# Mutating a nanobody against the PRD domain protein EF_0829/AHA_3910

The target was the PRD domain protein EF_0829/AHA_3910 from Morganellaceae, possibly a single domain of it: MVKNNLEPMEVTKELLLTISDRLKEIGSYTTNIQQQMMESHVKAMVLRAKTGELLPAVDKSLFTDISLESMQLAEQIINMLPGLAIEEAWLLSVHFEIARANS

The starting design was a nanobody: QVKLQQSGGGLVQPGGSLRLSCAASESIDGAIAMGWYRQAPGNQRELVATIGFFGLIRYADSVKGRFTISRDNAKNTVYLQMNNLEPGDTAVYYCNLAYPWDTGELHDYWGQGTQVTVSS

This is the structural model for those sequences.
């Protein structure tokens, strides 16, 4: 768990470093544009964890194309923050699957 | 702001065919999912067919083998070819594209609806 009292920017940096390490371990990478989109998403996710704002409902079936590897990574990342719903992992996993497809 | 313009539809006899089109104002390459839904009077909107981000196609059991979803990325258009139409296919058909915002939220965009009527 990331410490509760860190500023959102610090939490975001810690998550992004973790993501970078995990993508490297699996031979994946993001392009500059993909990285910018992912960073924007992670920043917003961190703020939702702090404020308690929930995502709108999303249909799980939209994510059946996502590999187990990408989904498991997304679950690991959201579990580093308190209070995030599983839907956060589904949406985050798209970034990881896109990175995986670059390899 | 994605706008979806539907075309096609109409009145057809049982056994007939129709092709529905849905043109997006933005590239469909960025959509997480695209698909067709339908709603008959008094019923909930139901899934007909979808294409996922990575190309996986799914159909409702009731339309398998009769309907084909496809896309033309160069024209930013999604299609539904409907063959061997039955009276039970009578409904308003809606196209849907789901795009991610920079916050990670998915936003659904819906076409205006196209009436399909199958009657003898």
């Amino acid at each position: 768990m990331v410490k509760n009292n860190l500023e959102p920017m610090e939490v975001t940096k810690e998550l992004l470093l973790t993501i970078s390490d995990r993508l490297k371990e699996i031979g994946s990478y993001t392009t500059n544009i993909q990285q910018q989109m992912m960073e924007s998403h992670v920043k917003a996710m961190v703020l939702r964890a702090k404020t308690g704002e929930l995502l709108p409902a999303v249909d799980k079936s939209l994510f059946t194309d996502i590999s187990l590897e990408s989904m498991q990574l997304a679950e690991q990342i959201i579990n580093m923050l308190p209070g995030l719903a599983i839907e956060e992992a589904w949406l985050l996993s798209v970034h990881f699957e896109i990175a995986r497809a670059n390899s | 702001q994605v706008k979806l313009q539907q075309s096609g539809g109409g009145l057809v006899q049982p056994g007939g065919s129709l092709r529905l089109s849905c043109a997006a104002s933005e590239s469909i390459d960025g959509a997480i999912a695209m698909g067709w839904y339908r709603q008959a009077p008094g019923n909930q909107r139901e899934l007909v067919a979808t294409i996922g981000f990575f190309g996986l196609i799914r159909y409702a059991d009731s339309v398998k083998g009769r309907f084909t979803i496809s896309r033309d990325n160069a024209k930013n258009t999604v299609y539904l070819q409907m063959n061997n139409l039955e009276p039970g296919d009578t409904a308003v058909y809606y196209c849907n594209l789901a795009y991610p915002w920079d916050t990670g939220e998915l936003h659904d965009y819906w076409g205006q609806g196209t009436q399909v009527t199958v009657s003898s």

Every structure and outcome here was computed, and none was measured in an experiment. Residues are numbered sequentially along each chain, not by an antibody scheme, and belong to the nanobody unless identified as the target's.

All three binding loops met the target at the start. In CDR1, I32 rested on target V94 and A33 on target L62. In CDR2, F53 lay against target I98, F54 against target D65, I66, E97 and I98, and L56 against target T64 and D65. In CDR3, D102 and T103 made backbone hydrogen bonds with a helical stretch carrying target S40, H41 and R48. Further along, E105 lay on target L55 and P56, and L106 on target L91.

## Trial 1: L56->I/A98->I/E105->L

Besides packing there, L56 had a backbone hydrogen bond to target D65. A98, in CDR3, had no stable partner, and E105 sat near the like-charged target E53. The variant showed improved predicted binding and became the working design.

I56 still touched target D65, though without the hydrogen bond, and R58 gained a salt bridge to that aspartate. The nanobody's new I98 took over target L62 from A33, L105 rested on target P56, and L106 reached target F63. Less charge repulsion and more hydrophobic packing may both have helped, but their shares could not be separated.

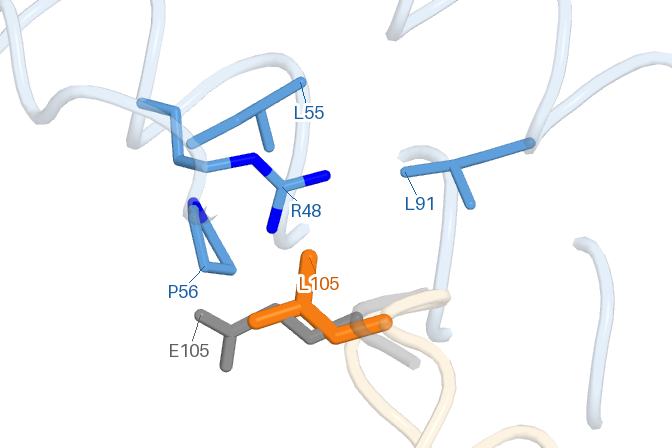
E105->L near target R48, L55 and P56, with the old side chain gray, the new one orange and target residues blue. Each close-up shows one of several predicted models, with close polar atoms joined by dashes; the text counts only contacts that most of the models share.

## Trial 2: G104->S/L105->W

In CDR3, G104 grazed target H41 and L91, while L105 lay on target P56. The predicted effect was to weaken binding greatly, and the variant could not be placed reliably on the target. The loop may have needed glycine's small size, or lacked room for tryptophan.

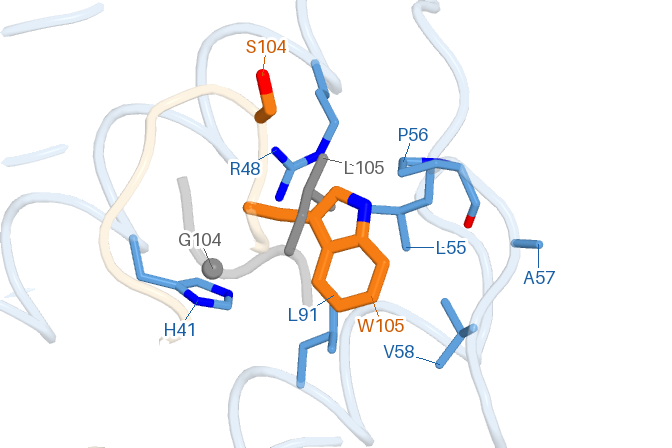
L105->W/G104->S with target H41, R48, L55 and P56.

## Trial 3: I32->G/L106->A

I32 brushed target V94, and L106 packed against target F63 and L91. The computed consequence for complex formation was a large loss, with no dependable binding pose. Both mutations stripped away hydrophobic side chains, which plausibly left nonpolar target surface uncovered.

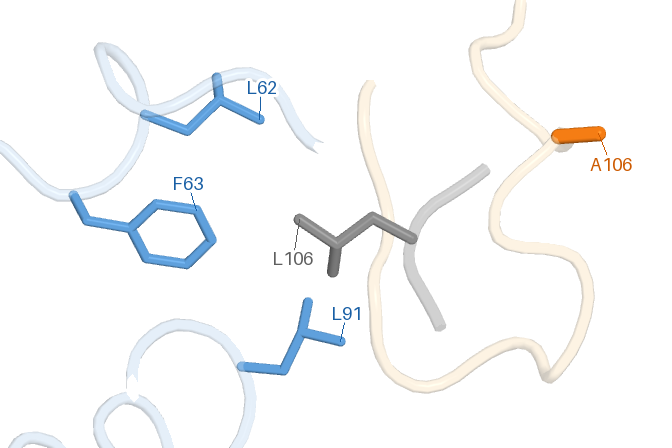
L106->A, superposed on the earlier design's pose, with target L62, F63 and L91.

## Trial 4: F53->Y/L105->V

F53 lay across target V94, E97 and I98, and L105 touched target P56. The prediction for this pair was impaired binding. Y53 kept only target I98, whereas V105 still reached target P56. Tyrosine's hydroxyl may have suited this largely nonpolar patch poorly, although the shorter valine could also have contributed.

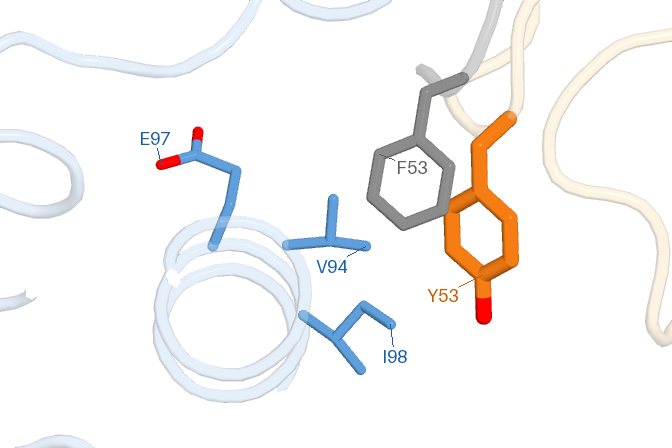
F53->Y beside target V94, E97 and I98.

## Trial 5: D102->Q/G104->Q

The backbone of D102 hydrogen-bonded to target S40 and H41, and G104 lightly touched target H41 and L91. The variant showed sharply reduced predicted binding, and its placement was uncertain. Because backbone bonds need no particular side chain, added bulk at 104 was the likelier cause.

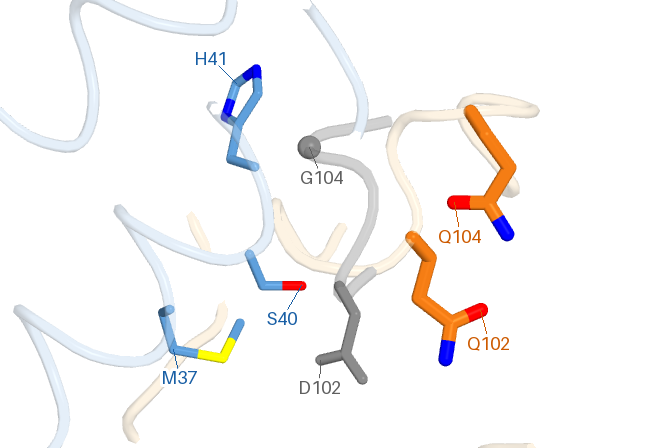
D102->Q/G104->Q, superposed on the earlier design's pose, with target M37, S40 and H41.

## Trial 6: F53->L/P100->L

F53 covered target V94, E97 and I98, while P100 in CDR3 made no lasting contact. Together the mutations strengthened predicted binding, and both entered the working design.

L53 retained only target V94, but L100 now packed against target V94 and H95, and D102 gained target M37. Packing on target A44, P56 and F63 fell away. Leucine at 100 may have supplied a useful hydrophobic contact with the helix, and removing proline may have let CDR3 resettle. Neither mutation was tested alone.

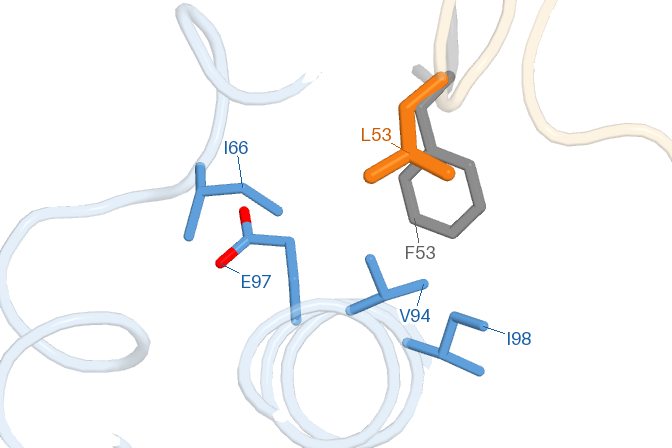
F53->L among target I66, V94, E97 and I98.

## Trial 7: G104->P/L106->Q

G104 skimmed target H41, R48 and L91, and L106 rested on target L91. Modelled complex formation suffered a large loss, leaving no trustworthy pose. Proline restricts the backbone and glutamine puts a polar group where leucine had packed, so either could have been responsible.

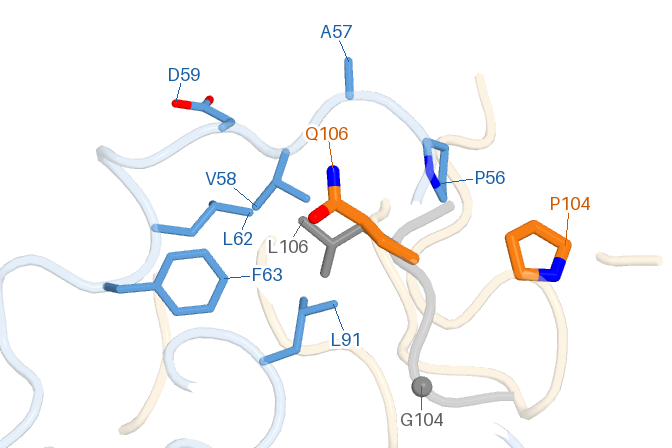
L106->Q/G104->P with target P56, L62, F63 and L91.

## Trial 8: I32->P/I56->E/L100->F

I32 just reached target V94, I56 lay against target D65, and L100 against target V94 and H95. The model returned severely impaired binding.

P32 packed against target V94 and I98, and F100 kept leucine's partners, but E56 placed a negative charge beside target D65. Elsewhere, F54 lost target I98, the nanobody's I98 lost target L62, and D102 lost target M37. Repulsion was a plausible cause, perhaps compounded by the two new rings shifting the fit.

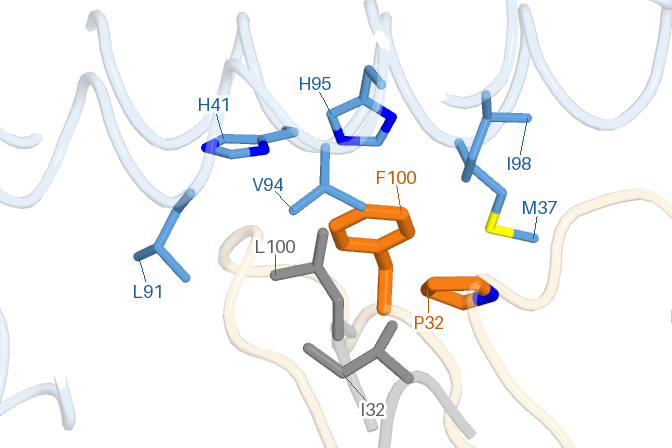
L100->F/I32->P near target V94, H95 and I98.

## Trial 9: T103->Y/G104->M

T103 made a backbone hydrogen bond to target R48, and G104 sat lightly against target H41, R48 and L91. This variant showed much lower predicted binding and no reliable arrangement on the target. Two large side chains probably crowded a stretch that ran close to the helix.

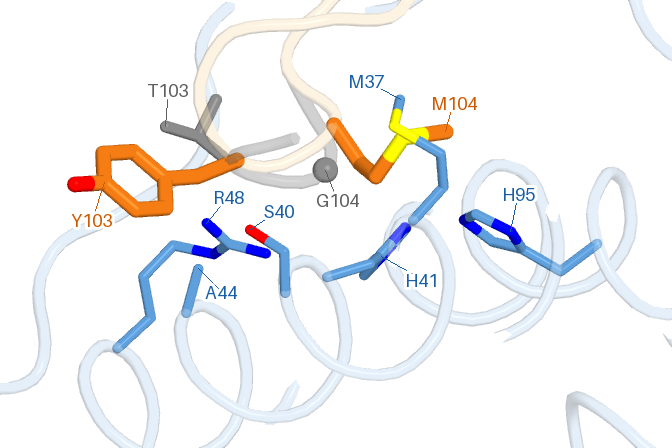
G104->M/T103->Y with target H41, A44 and R48.

## Trial 10: I56->Y/G104->M

I56 touched target D65, while G104 had only glancing contact with target H41, R48 and L91. The pair's effect was to weaken modelled binding drastically. No pose was certain enough to interpret. Tyrosine may have contributed, but replacing G104 was the thread shared with several earlier losses.

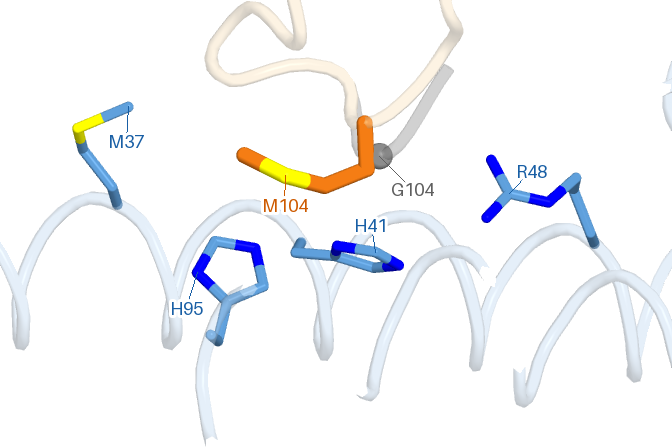
G104->M with target M37, H41, R48 and H95.

## Trial 11: L100->M/T103->L/L106->W

L100 and L106 covered target V94, H95 and L91 between them, and the backbone of T103 bonded to target R48. The predicted consequence was a heavy loss, with the complex poorly defined. Tryptophan may have been too large for the site at 106, though three simultaneous changes left the cause open.

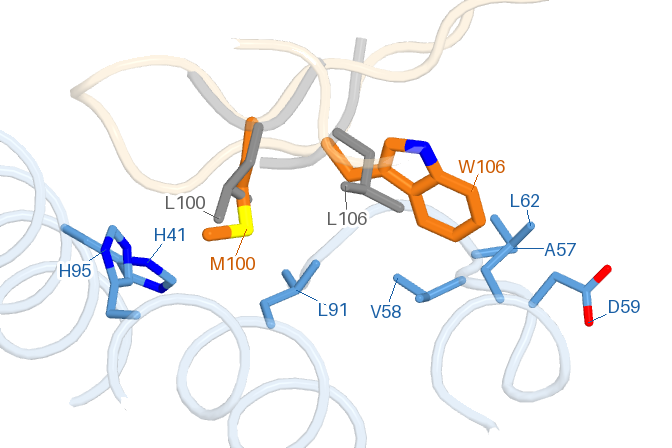
L106->W/L100->M with target H41, L62, L91 and H95.

## Trial 12: T103->L/G104->A

T103 held target R48 through its backbone, next to G104 and its faint contacts with target H41, R48 and L91. The calculation gave greatly impaired binding.

L103 kept the backbone bond and A104 packed against target H41, but D102 lost its hydrogen bonds to target S40 and H41 and its contact with target M37. Even a methyl group at 104 may therefore have pushed the loop off the helix, although a role for L103 was not excluded. A new contact can cost more than it brings.

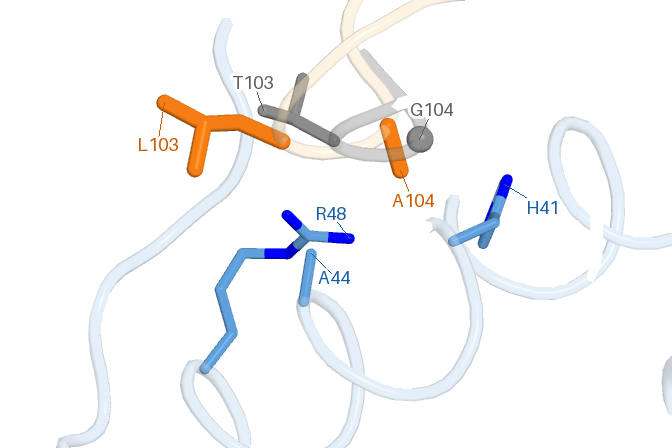
G104->A/T103->L beside target H41, A44 and R48.

## Trial 13: L53->P/T103->P/G104->D

L53 lay on target V94, T103 bonded to target R48, and G104 grazed target H41, R48 and L91. The variant showed far weaker predicted binding and could not be positioned with confidence. Prolines may have distorted both loops, while aspartate added bulk and charge at 104.

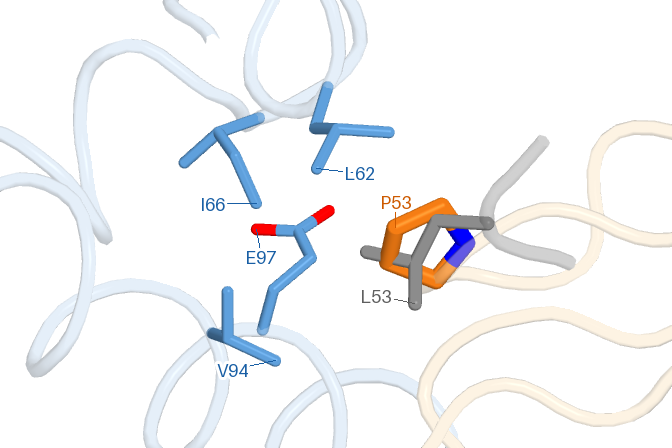
L53->P with target L62, I66, V94 and E97.

## Trial 14: I56->V/L105->I

I56 packed against target D65, and L105 by now only brushed target R48, L55 and P56. These mutations left predicted binding about as it was and were not kept. V56 still met target D65, and I105 rested on target P56. Both positions seemed to tolerate a similar aliphatic side chain.

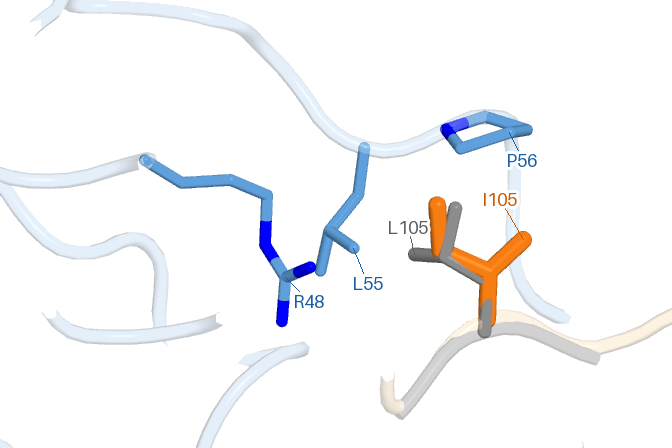
L105->I near target R48, L55 and P56.

## Trial 15: F54->L/L100->V

F54 lay against target E97, I98 and A101, and L100 against target V94 and H95. For computed complex formation, the result was a large loss.

L54 contacted target D65 and E97, while V100 scarcely reached target M37, V94 and H95. New packing by L53 on target E97 and I98, and by T103 on target A44, did not compensate. Valine was probably too short, though this trial alone could not rule out an effect of losing the ring at 54.

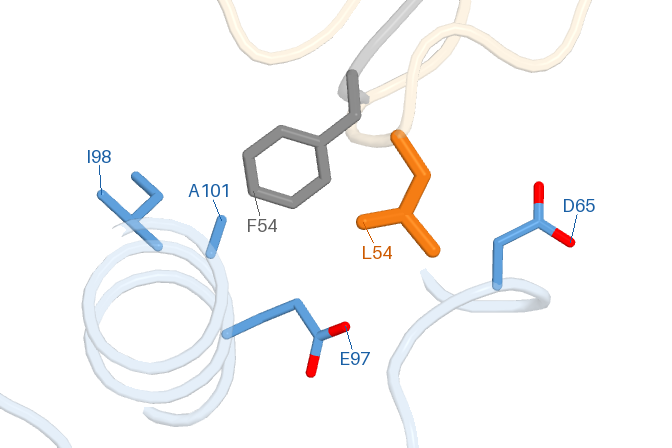
F54->L among target D65, E97, I98 and A101.

## Trial 16: A33->Q/W101->L

A33 made only marginal contact with target L62, as did W101, in CDR3, with target M37. The model predicted improved binding, and the variant became the working design.

Q33 and its neighbour I32 both packed against target L62, while L101 remained at the fringe of target M37. Glutamine's longer side chain may have closed a gap that alanine left. The contacts did not reveal whether L101 helped.

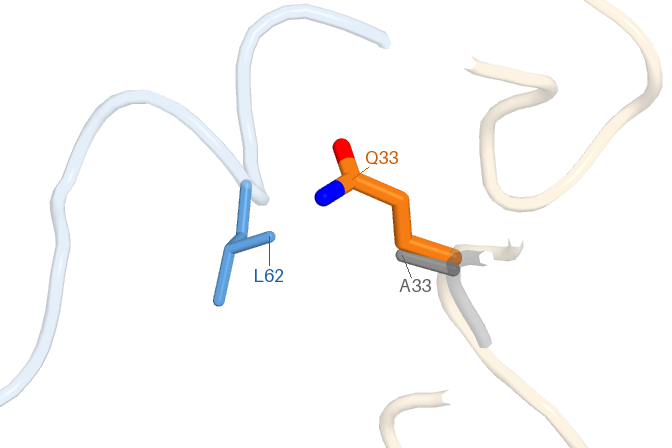
A33->Q beside target L62.

## Trial 17: I57->T/D102->R

I57, in CDR2, had no consistent partner. D102 touched target M37 and hydrogen-bonded to target S40 and H41. The variant showed essentially unchanged predicted binding and was not carried forward. T57 likewise found no partner, and R102 preserved all of aspartate's contacts. The charge reversal was probably tolerated because those hydrogen bonds came from the backbone.

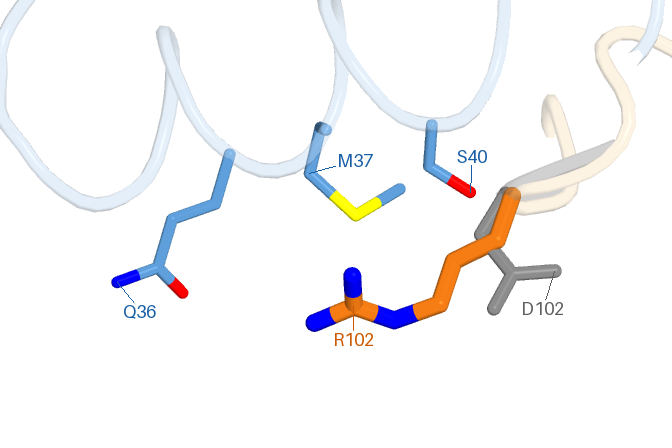
D102->R near target Q36, M37 and S40.

## Trial 18: F54->L/D102->R

F54 packed against target I66, E97 and I98, and D102 engaged target M37, S40 and H41. The pair left modelled binding roughly the same, so the working design stood.

R102 again kept its contacts. L54 held only target E97, which L53 also reached, and I32 lost target L62. The ring at 54 thus looked dispensable here, pointing toward V100 as the problem in trial 15, although the surrounding sequence differed.

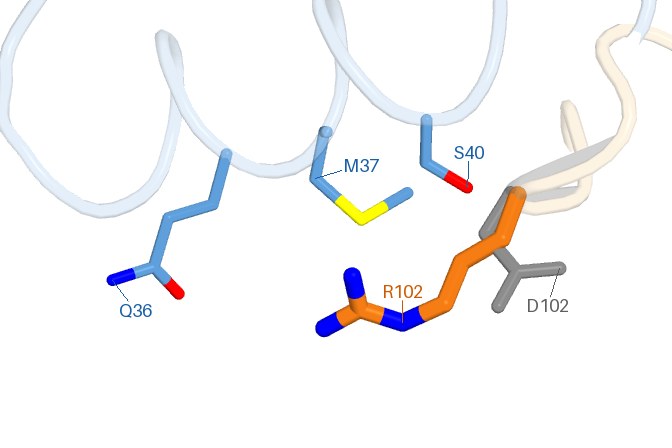
D102->R with target Q36, M37 and S40.

## Trial 19: I32->W/I98->L

The nanobody's I32 and I98 both rested on target L62. The consequence for predicted binding was a large loss. W32 hydrogen-bonded to the backbone of target L62 and packed against target I66 and V94. L98 kept its contact with target L62, but Q33 lost its own. The bulky indole may have displaced Q33, though the contacts did not fully explain so large a drop.

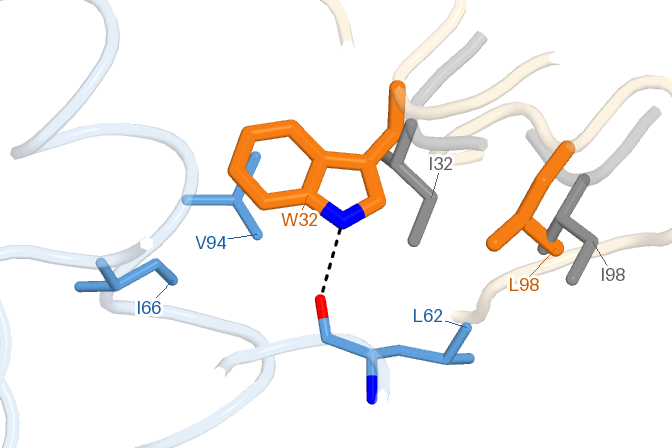
I32->W/I98->L near target L62, I66 and V94.

## The final design and what the target wants

The best design came from trial 16, and its predicted binding was far better than that of the start. It carried A33->Q/F53->L/L56->I/A98->I/P100->L/W101->L/E105->L, and its interface was modelled with confidence.

Its sequence was: QVKLQQSGGGLVQPGGSLRLSCAASESIDGAIQMGWYRQAPGNQRELVATIGLFGIIRYADSVKGRFTISRDNAKNTVYLQMNNLEPGDTAVYYCNLIYLLDTGLLHDYWGQGTQVTVSS

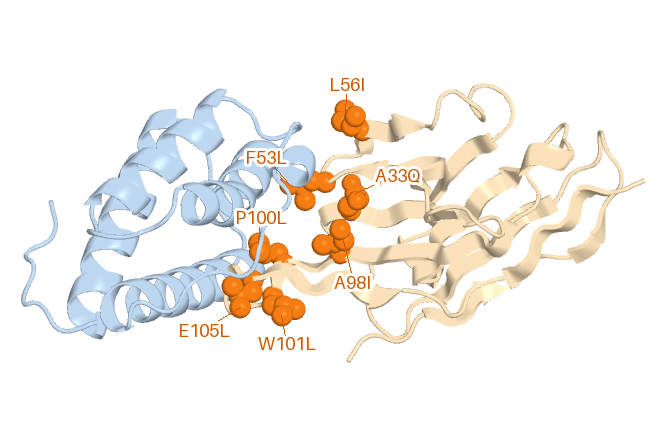
The whole final complex, with the target pale blue, the nanobody pale orange and the side chains that differ from the start as orange spheres.

The predictions favored medium-sized, mostly aliphatic side chains over two target patches. I32, Q33 and I98 gathered around the target's loop residue L62, while L100 and L106 covered the helical face bearing target L91, V94 and H95. In CDR2, F54 met target I66, E97 and I98, I56 lay on target D65, and R58 hydrogen-bonded to target T64. Leucine suited position 53, and uncharged aliphatic residues suited 56 and 105.

They also favored a CDR3 backbone that could hydrogen-bond from positions 102 and 103 to target S40, H41 and R48. Position 102 accepted either aspartate or arginine, but glycine appeared necessary at 104 despite its slight contacts.

Every variant that replaced G104, T103, L106, L100 or I32 fared far worse in the predictions, although each carried other mutations too. On that evidence, the changes to avoid were any side chain at 104, departures from those other four residues, and negative charge beside target D65 or E53.